User: The target is a bacterial DUF1488 domain-containing protein, or possibly one domain of it. What site does my 65-residue minibinder cover?

Target: MYCEAIHCADTRTIRFAIYPDGLDGPRITAHISEAALRGLEDAPLHDDADLAEACEAHFDCIEAKALERYREAPSRPILLEAEDLSACALPH

Starting binder: SLEKKIRKLEHLIKVLIKKLKDNKEALKKAGGEEEAAIIEEIFNLQEIIPVFIEKLEKKKAELAQ

Predicted complex (target, then binder):
Amino acid sequence: MYCEAIHCADTRTIRFAIYPDGLDGPRITAHISEAALRGLEDAPLHDDADLAEACEAHFDCIEAKALERYREAPSRPILLEAEDLSACALPH
Amino acid sequence: SLEKKIRKLEHLIKVLIKKLKDNKEALKKAGGEEEAAIIEEIFNLQEIIPVFIEKLEKKKAELAQ
């Protein structure tokens, strides 16, 4: 439900968490690139846009993809790129 | 409802605080790469908990209107 998004400007990513086994289970850290988030918006964001809020706005789809990656390879770091989120974009 | 959202947020904050406490205890026994991972998780939790406390305070103020 709640998106634990923190903007990591140094790496140009937004860090968030997923809970594959629910809140009482493991907390798994994941990242999504700034570019991936900007690609999800209908209109270009300003440079100072709150990308953590953008992550929250799209979190249902972002979380689902991160969970998919976790289940495929639990020990691998999760970094979502624009290519990973093409299915999340609104159709025109 | 706003009241339900507040209860869920309070629950999340309690869970995060417990995870922070558990990581601090685990740090006492850790070494090597495990120690570094625990330190990073502690830092992450210390960053996010205040953000959610602020969200909770704002929602409680909204309910009081």

Advisor: The site spans strands, loops and part of a helix. All structures and binding effects here are computed, not measured. The binder's first helix lies against target loop residues Tyr2, Tyr19, Leu23 and Arg27. Its second helix covers the target's Tyr2, Glu4 and Ile6 and forms salt bridges with Arg15, Arg27 and Glu56.

User: What happens with K5E, K19H, E40M and N44F in the binder?

Advisor: The mutant ranks higher and becomes the best design so far. Binder Asn44 touched only target Arg15, whereas the broad Phe44 ring covers the target's Glu4, Ile6, Arg15, Phe16 and Thr29. In the binder, Glu5 and His19 give up the lysines' hydrogen bonds, and Met40 only grazes the target. The added packing may explain the gain, but no mutation is isolated.

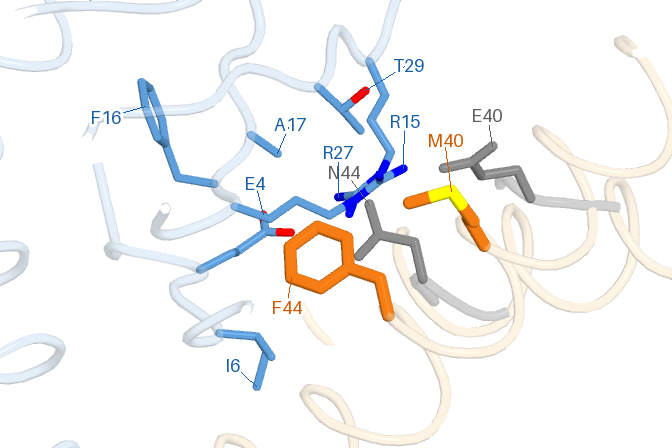
N44F and E40M, with old side chains gray, new ones orange, and target residues including Ile6, Arg15 and Thr29 blue. Only one of the repeated predictions is pictured each time, with dashes for its possible hydrogen bonds; a bond that most other predictions lack is treated as absent in the text.

User: What about M40E and F44H on top of that?

Advisor: The pair is computed to be neutral and is not kept. Binder His44 covers less surface than phenylalanine but hydrogen-bonds to target Arg15 and the Glu4 backbone, while binder Glu40 gains a salt bridge to that arginine. Polar bonds may offset the lost packing.

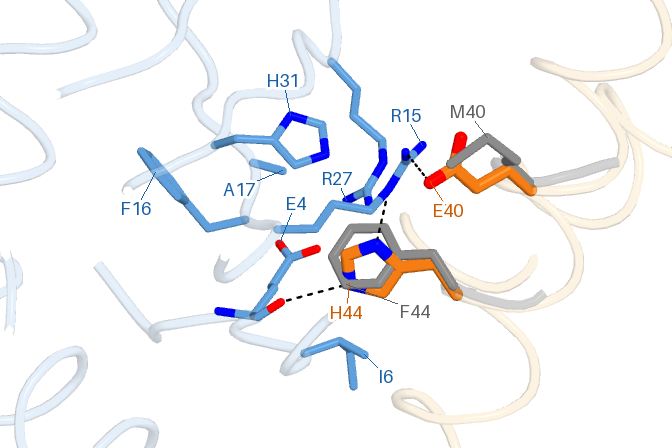
F44H and M40E near target Glu4, Ile6 and Arg15.

User: And K8W, H19V and F52N?

Advisor: They are predicted to diminish binding sharply. Binder Trp8 gains contact with target Tyr2 and Leu23, but binder Val19 no longer reaches target Arg27. Small, polar Asn52 also loses the binder's packing against target Tyr2 and Glu4, and the tryptophan apparently cannot compensate.

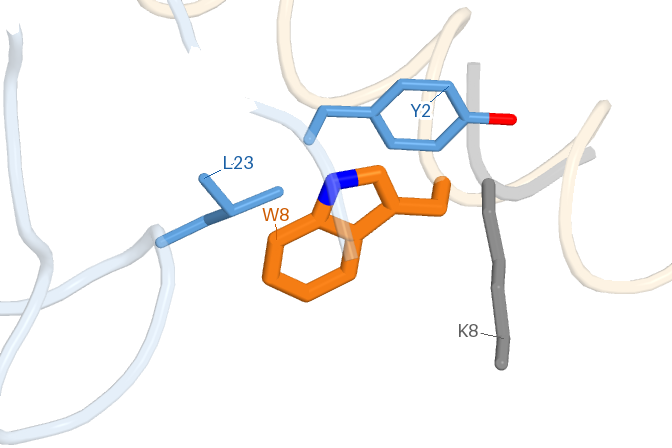
K8W beside target Tyr2 and Leu23.

User: How do H19G, E41Y and K59V fare?

Advisor: This mutant ranks far lower. It cannot be placed reliably on the target, so its contacts are unknown. It removes binder His19, which rested on target Arg27, and binder Glu41, which paired with target Arg15 and Arg27. Binder Lys59 had only brushed target Tyr2.

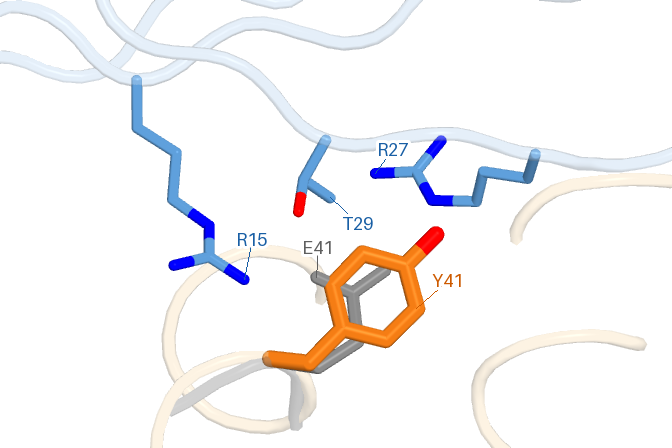
E41Y laid onto the earlier design's pose, with target Arg15, Arg27 and Thr29.

User: What does F52L do alone?

Advisor: It is computed to be unfavorable. Binder Phe52 lay against target Tyr2 and Glu4, whereas leucine makes no lasting contact. Both side chains are hydrophobic, which suggests that the ring's reach and flat shape matter here.

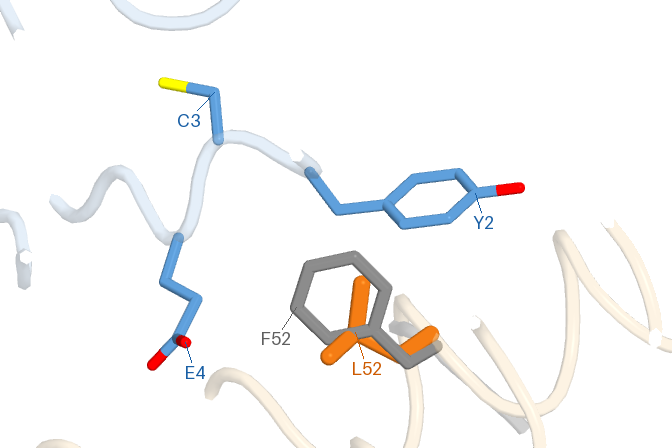
F52L with target Tyr2, Cys3 and Glu4.

User: And V15L with L45A?

Advisor: A large drop in binding is predicted, and no dependable bound arrangement emerges. Binder Val15 sat against target Leu23, while binder Leu45 hardly reached target Arg27. Crowding or disturbed packing between the binder's helices is possible, but the contacts do not settle it.

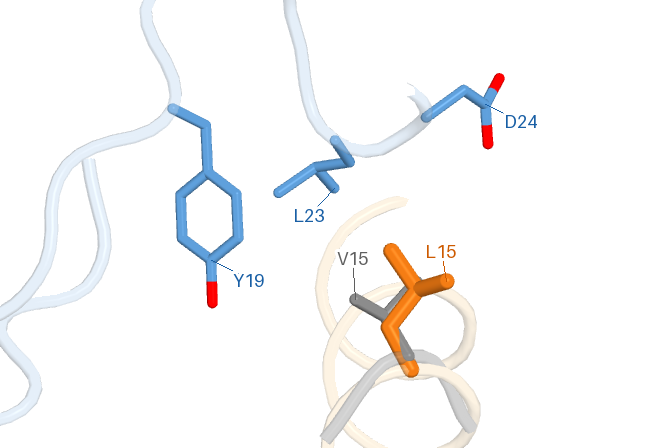
V15L near target Tyr19, Leu23 and Asp24.

User: What about L12H?

Advisor: It is predicted to boost binding and is carried forward. In the first helix, binder His12 keeps leucine's packing against target Tyr2 and Leu23 and adds a hydrogen bond to target Glu4. A ring with polar nitrogens seems well suited to a hydrophobic patch bordered by an acid.

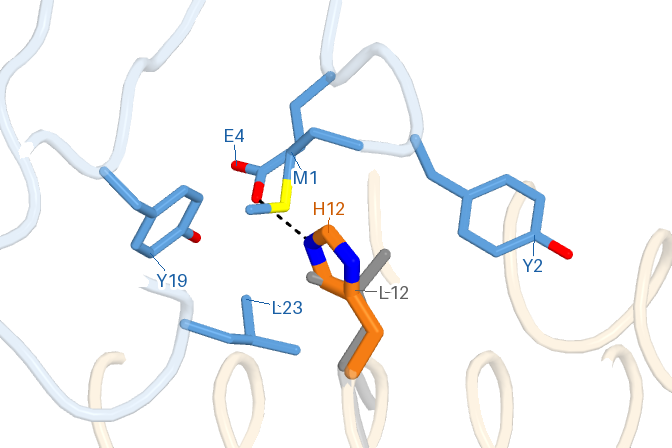
L12H among target Tyr2, Glu4 and Leu23.

User: How about K8R, L9Y, E41G and F52M?

Advisor: Together they are computed to be strongly unfavorable. Binder Arg8 and Tyr9 both contact target Tyr2, but binder Met52 only skims the surface phenylalanine covered. Binder Gly41 loses the salt bridges to target Arg15 and Arg27, and glycine may also loosen the helix.

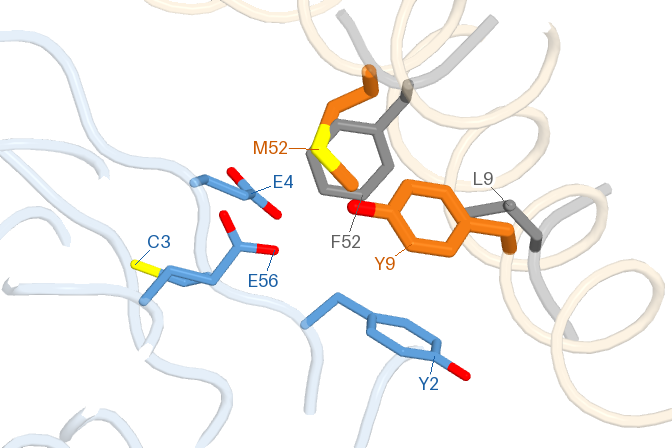
F52M and L9Y near target Tyr2, Cys3 and Glu4.

User: What does F44Q do?

Advisor: The mutant ranks lower, so phenylalanine stays. Binder Gln44 touches target Arg15 and hydrogen-bonds to target Thr29, but gives up the ring's contacts with the target's Glu4, Ile6, Phe16 and Arg27. In this setting, the new bond seems a poor trade for that coverage.

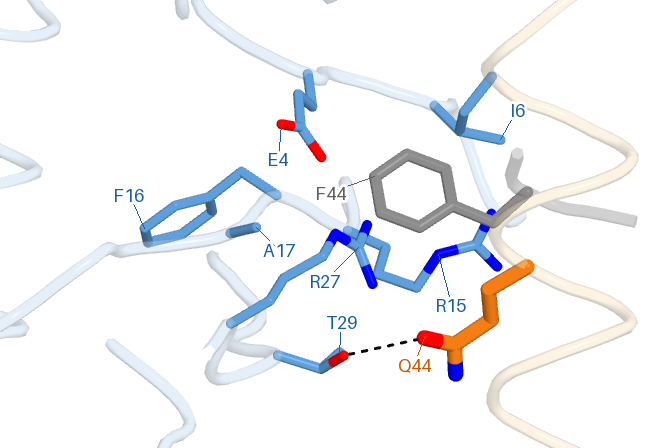
F44Q with target Ile6, Arg15 and Thr29.

User: And H12L, F44S and F52L together?

Advisor: They are predicted to diminish binding greatly. Three binder rings go at once: Leu12 cannot hydrogen-bond to target Glu4, Ser44 scarcely reaches the target's strands, and Leu52 retains only target Tyr2. The losses plausibly add up.

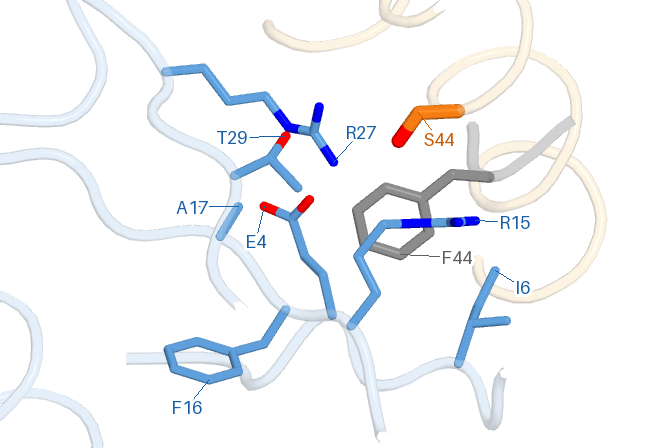
F44S near target Arg15, Arg27 and Thr29.

User: What about reverting with E5K and H12L?

Advisor: That ranks lower. Binder Lys5 regains a backbone hydrogen bond to target Tyr2, while binder Leu12 keeps its packing but loses the bond to target Glu4. This agrees with the earlier comparison of leucine and histidine.

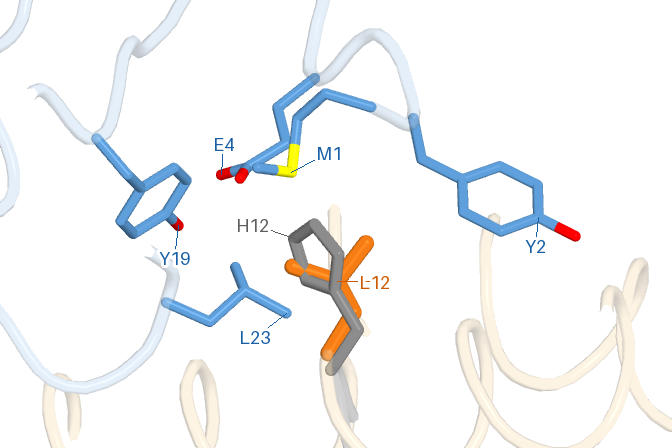
H12L beside target Tyr2, Glu4 and Leu23.

User: And K4Q?

Advisor: Predicted binding is essentially unchanged, and the mutation is not kept. Neither lysine nor glutamine at this first-helix position makes a lasting contact with the target.

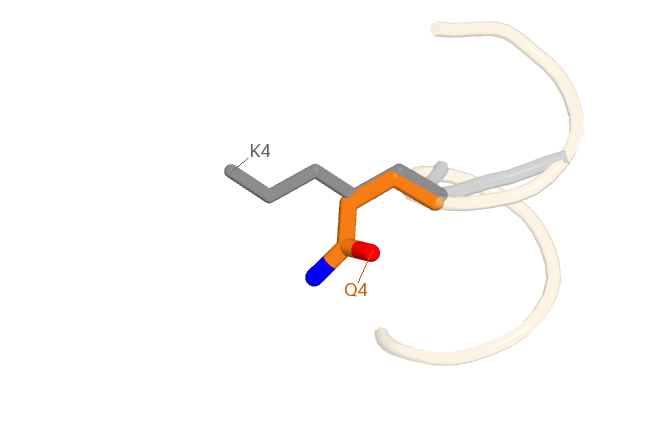
K4Q, with no target residue close enough to be drawn.

User: What do F44Q, I48V and V51R do together?

Advisor: The combination is computed to be favorable and becomes the best design so far. Binder Gln44 covers less than phenylalanine, but now hydrogen-bonds to the target's Arg15, Arg27 and Glu4 backbone while touching Ile6. Binder Val48 keeps target Glu4 and releases Ile6. Binder Arg51 bonds to the backbone of target Ala5, where valine made no contact.

Since F44Q alone ranked lower, its neighbors evidently matter. The smaller Val48 may let glutamine settle differently, or Arg51 may supply the gain.

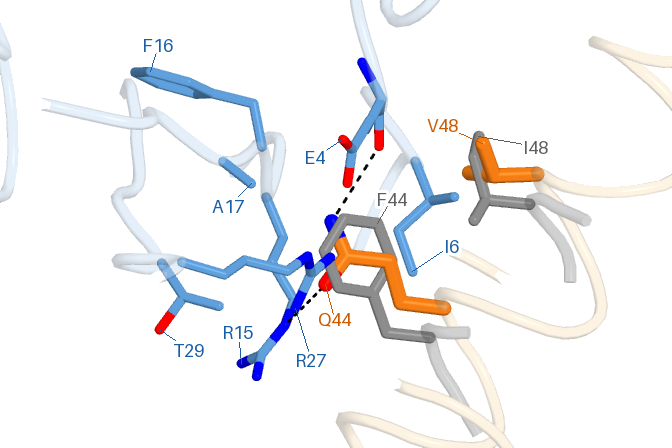
F44Q and I48V with target Glu4, Ile6, Arg15 and Arg27.

User: How about E5D, A37T, Q44I and K59R?

Advisor: These are predicted to diminish binding. Binder Ile44 still lies against target Ile6 and Arg15 but cannot make glutamine's hydrogen bonds. Binder Asp5 and Arg59 both slip away from target Tyr2, and binder Thr37, like alanine, makes no stable contact. Several losses could contribute.

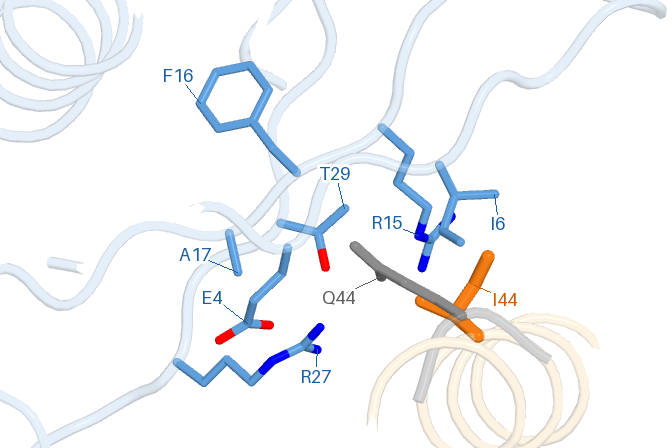
Q44I near target Glu4, Ile6 and Arg15.

User: And H12M, H19K, F43W and F52N?

Advisor: The mutant ranks much lower. Binder Met12 loses the hydrogen bond to target Glu4, and binder Trp43 loses phenylalanine's contact with target Ile6. Binder Asn52 lets go of the target altogether. New bonds from binder Lys19 to the backbone of target Leu23 and Gly25 apparently fall short of compensating.

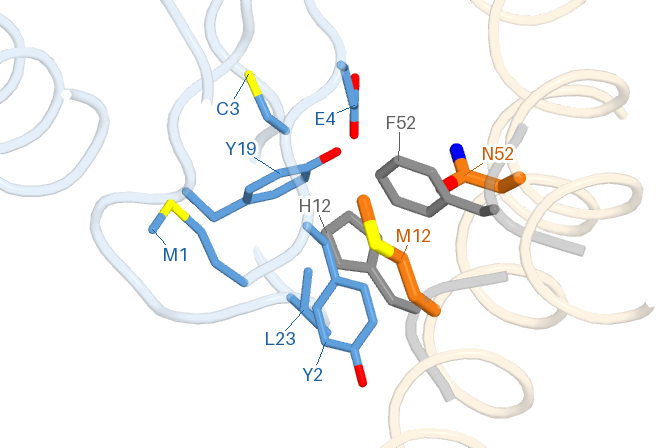
H12M and F52N with target Tyr2, Cys3, Glu4 and Leu23.

User: What does H12I do by itself?

Advisor: It is computed to be highly unfavorable. Binder Ile12 still touches target Tyr2 and Leu23, but loses target Met1 and the hydrogen bond to Glu4. Binder Lys55 and Lys59 also leave target Tyr2, so branching close to the backbone may shift the wider fit.

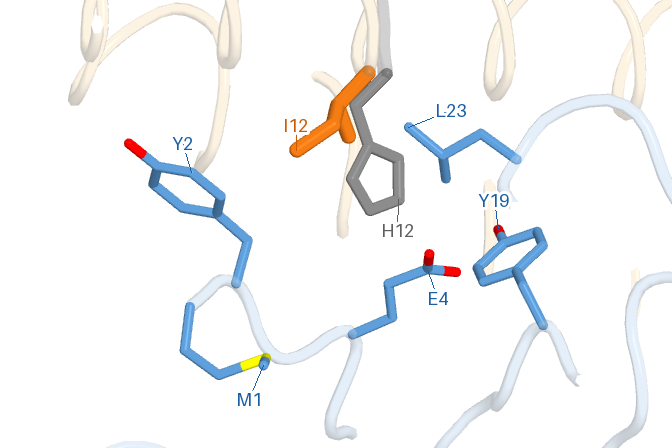
H12I among target Met1, Tyr2, Glu4 and Leu23.

User: What about H12Q, Q44L and F52M?

Advisor: Binding is predicted to diminish steeply. Binder Gln12 keeps the hydrogen bond to target Glu4 and adds one to the Tyr2 backbone, but loses Met1. Binder Leu44 forfeits glutamine's hydrogen bonds, and binder Met52 loses target Cys3. Preserving the bond from position 12 is evidently not enough to offset the rest.

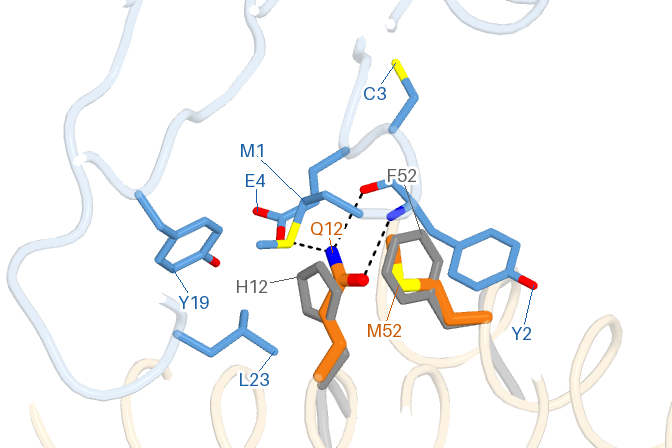
H12Q and F52M near target Met1, Tyr2, Cys3 and Glu4.

User: And A37E with E41N?

Advisor: This pair ranks higher and is kept. Where alanine made no contact, binder Glu37 forms a salt bridge with target Arg15 and a hydrogen bond with target Thr29. Binder Asn41 trades glutamate's salt bridges for a hydrogen bond to target Arg15. Moving the negative charge one helical turn may place it better, though neither mutation is tested alone.

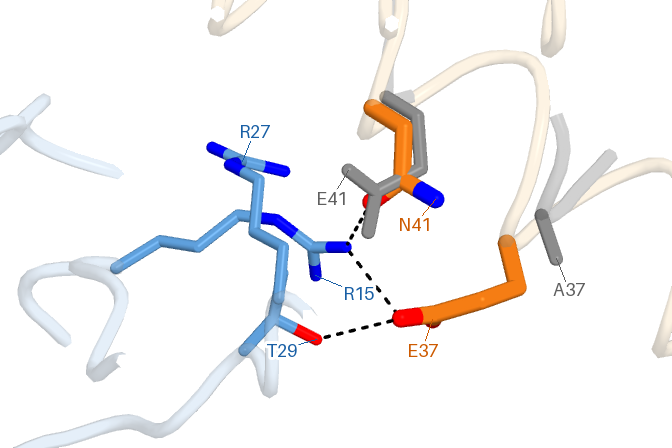
E41N and A37E with target Arg15, Arg27 and Thr29.

User: Which design is best overall?

Advisor: That last mutant, which ranks far higher than the start and has a confidently predicted interface. It carries K5E, L12H, K19H, A37E, E40M, E41N, N44Q, I48V and V51R.

Final binder: SLEKEIRKLEHHIKVLIKHLKDNKEALKKAGGEEEAEIIMNIFQLQEVIPRFIEKLEKKKAELAQ

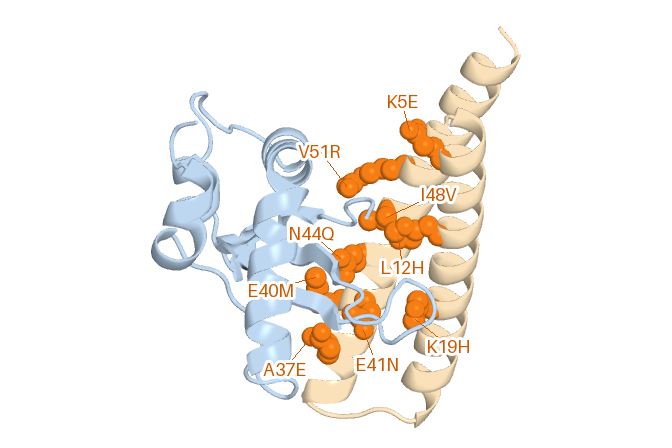
The final complex, with the target pale blue, the binder pale orange and side chains that differ from the start as orange spheres.

User: What does this target want from a binder?

Advisor: The predictions favor two binder rings around target Tyr2: His12, which also hydrogen-bonds to target Glu4, and Phe52. Single mutations support both. Facing target Arg15 and Arg27, they favor an acid and hydrogen-bond acceptors, best supplied here by binder Glu37, Asn41 and Gln44. Binder position 44 depends on context: phenylalanine outranks glutamine beside Ile48 and Val51, while glutamine together with Val48 and Arg51 ranks higher still.

The predictions disfavor aliphatic side chains at binder position 12 and loss of the ring at 52. Less certainly, because these mutations came in groups, they also disfavor serine, leucine or isoleucine at 44, glycine or tyrosine at 41, and small residues in place of His19.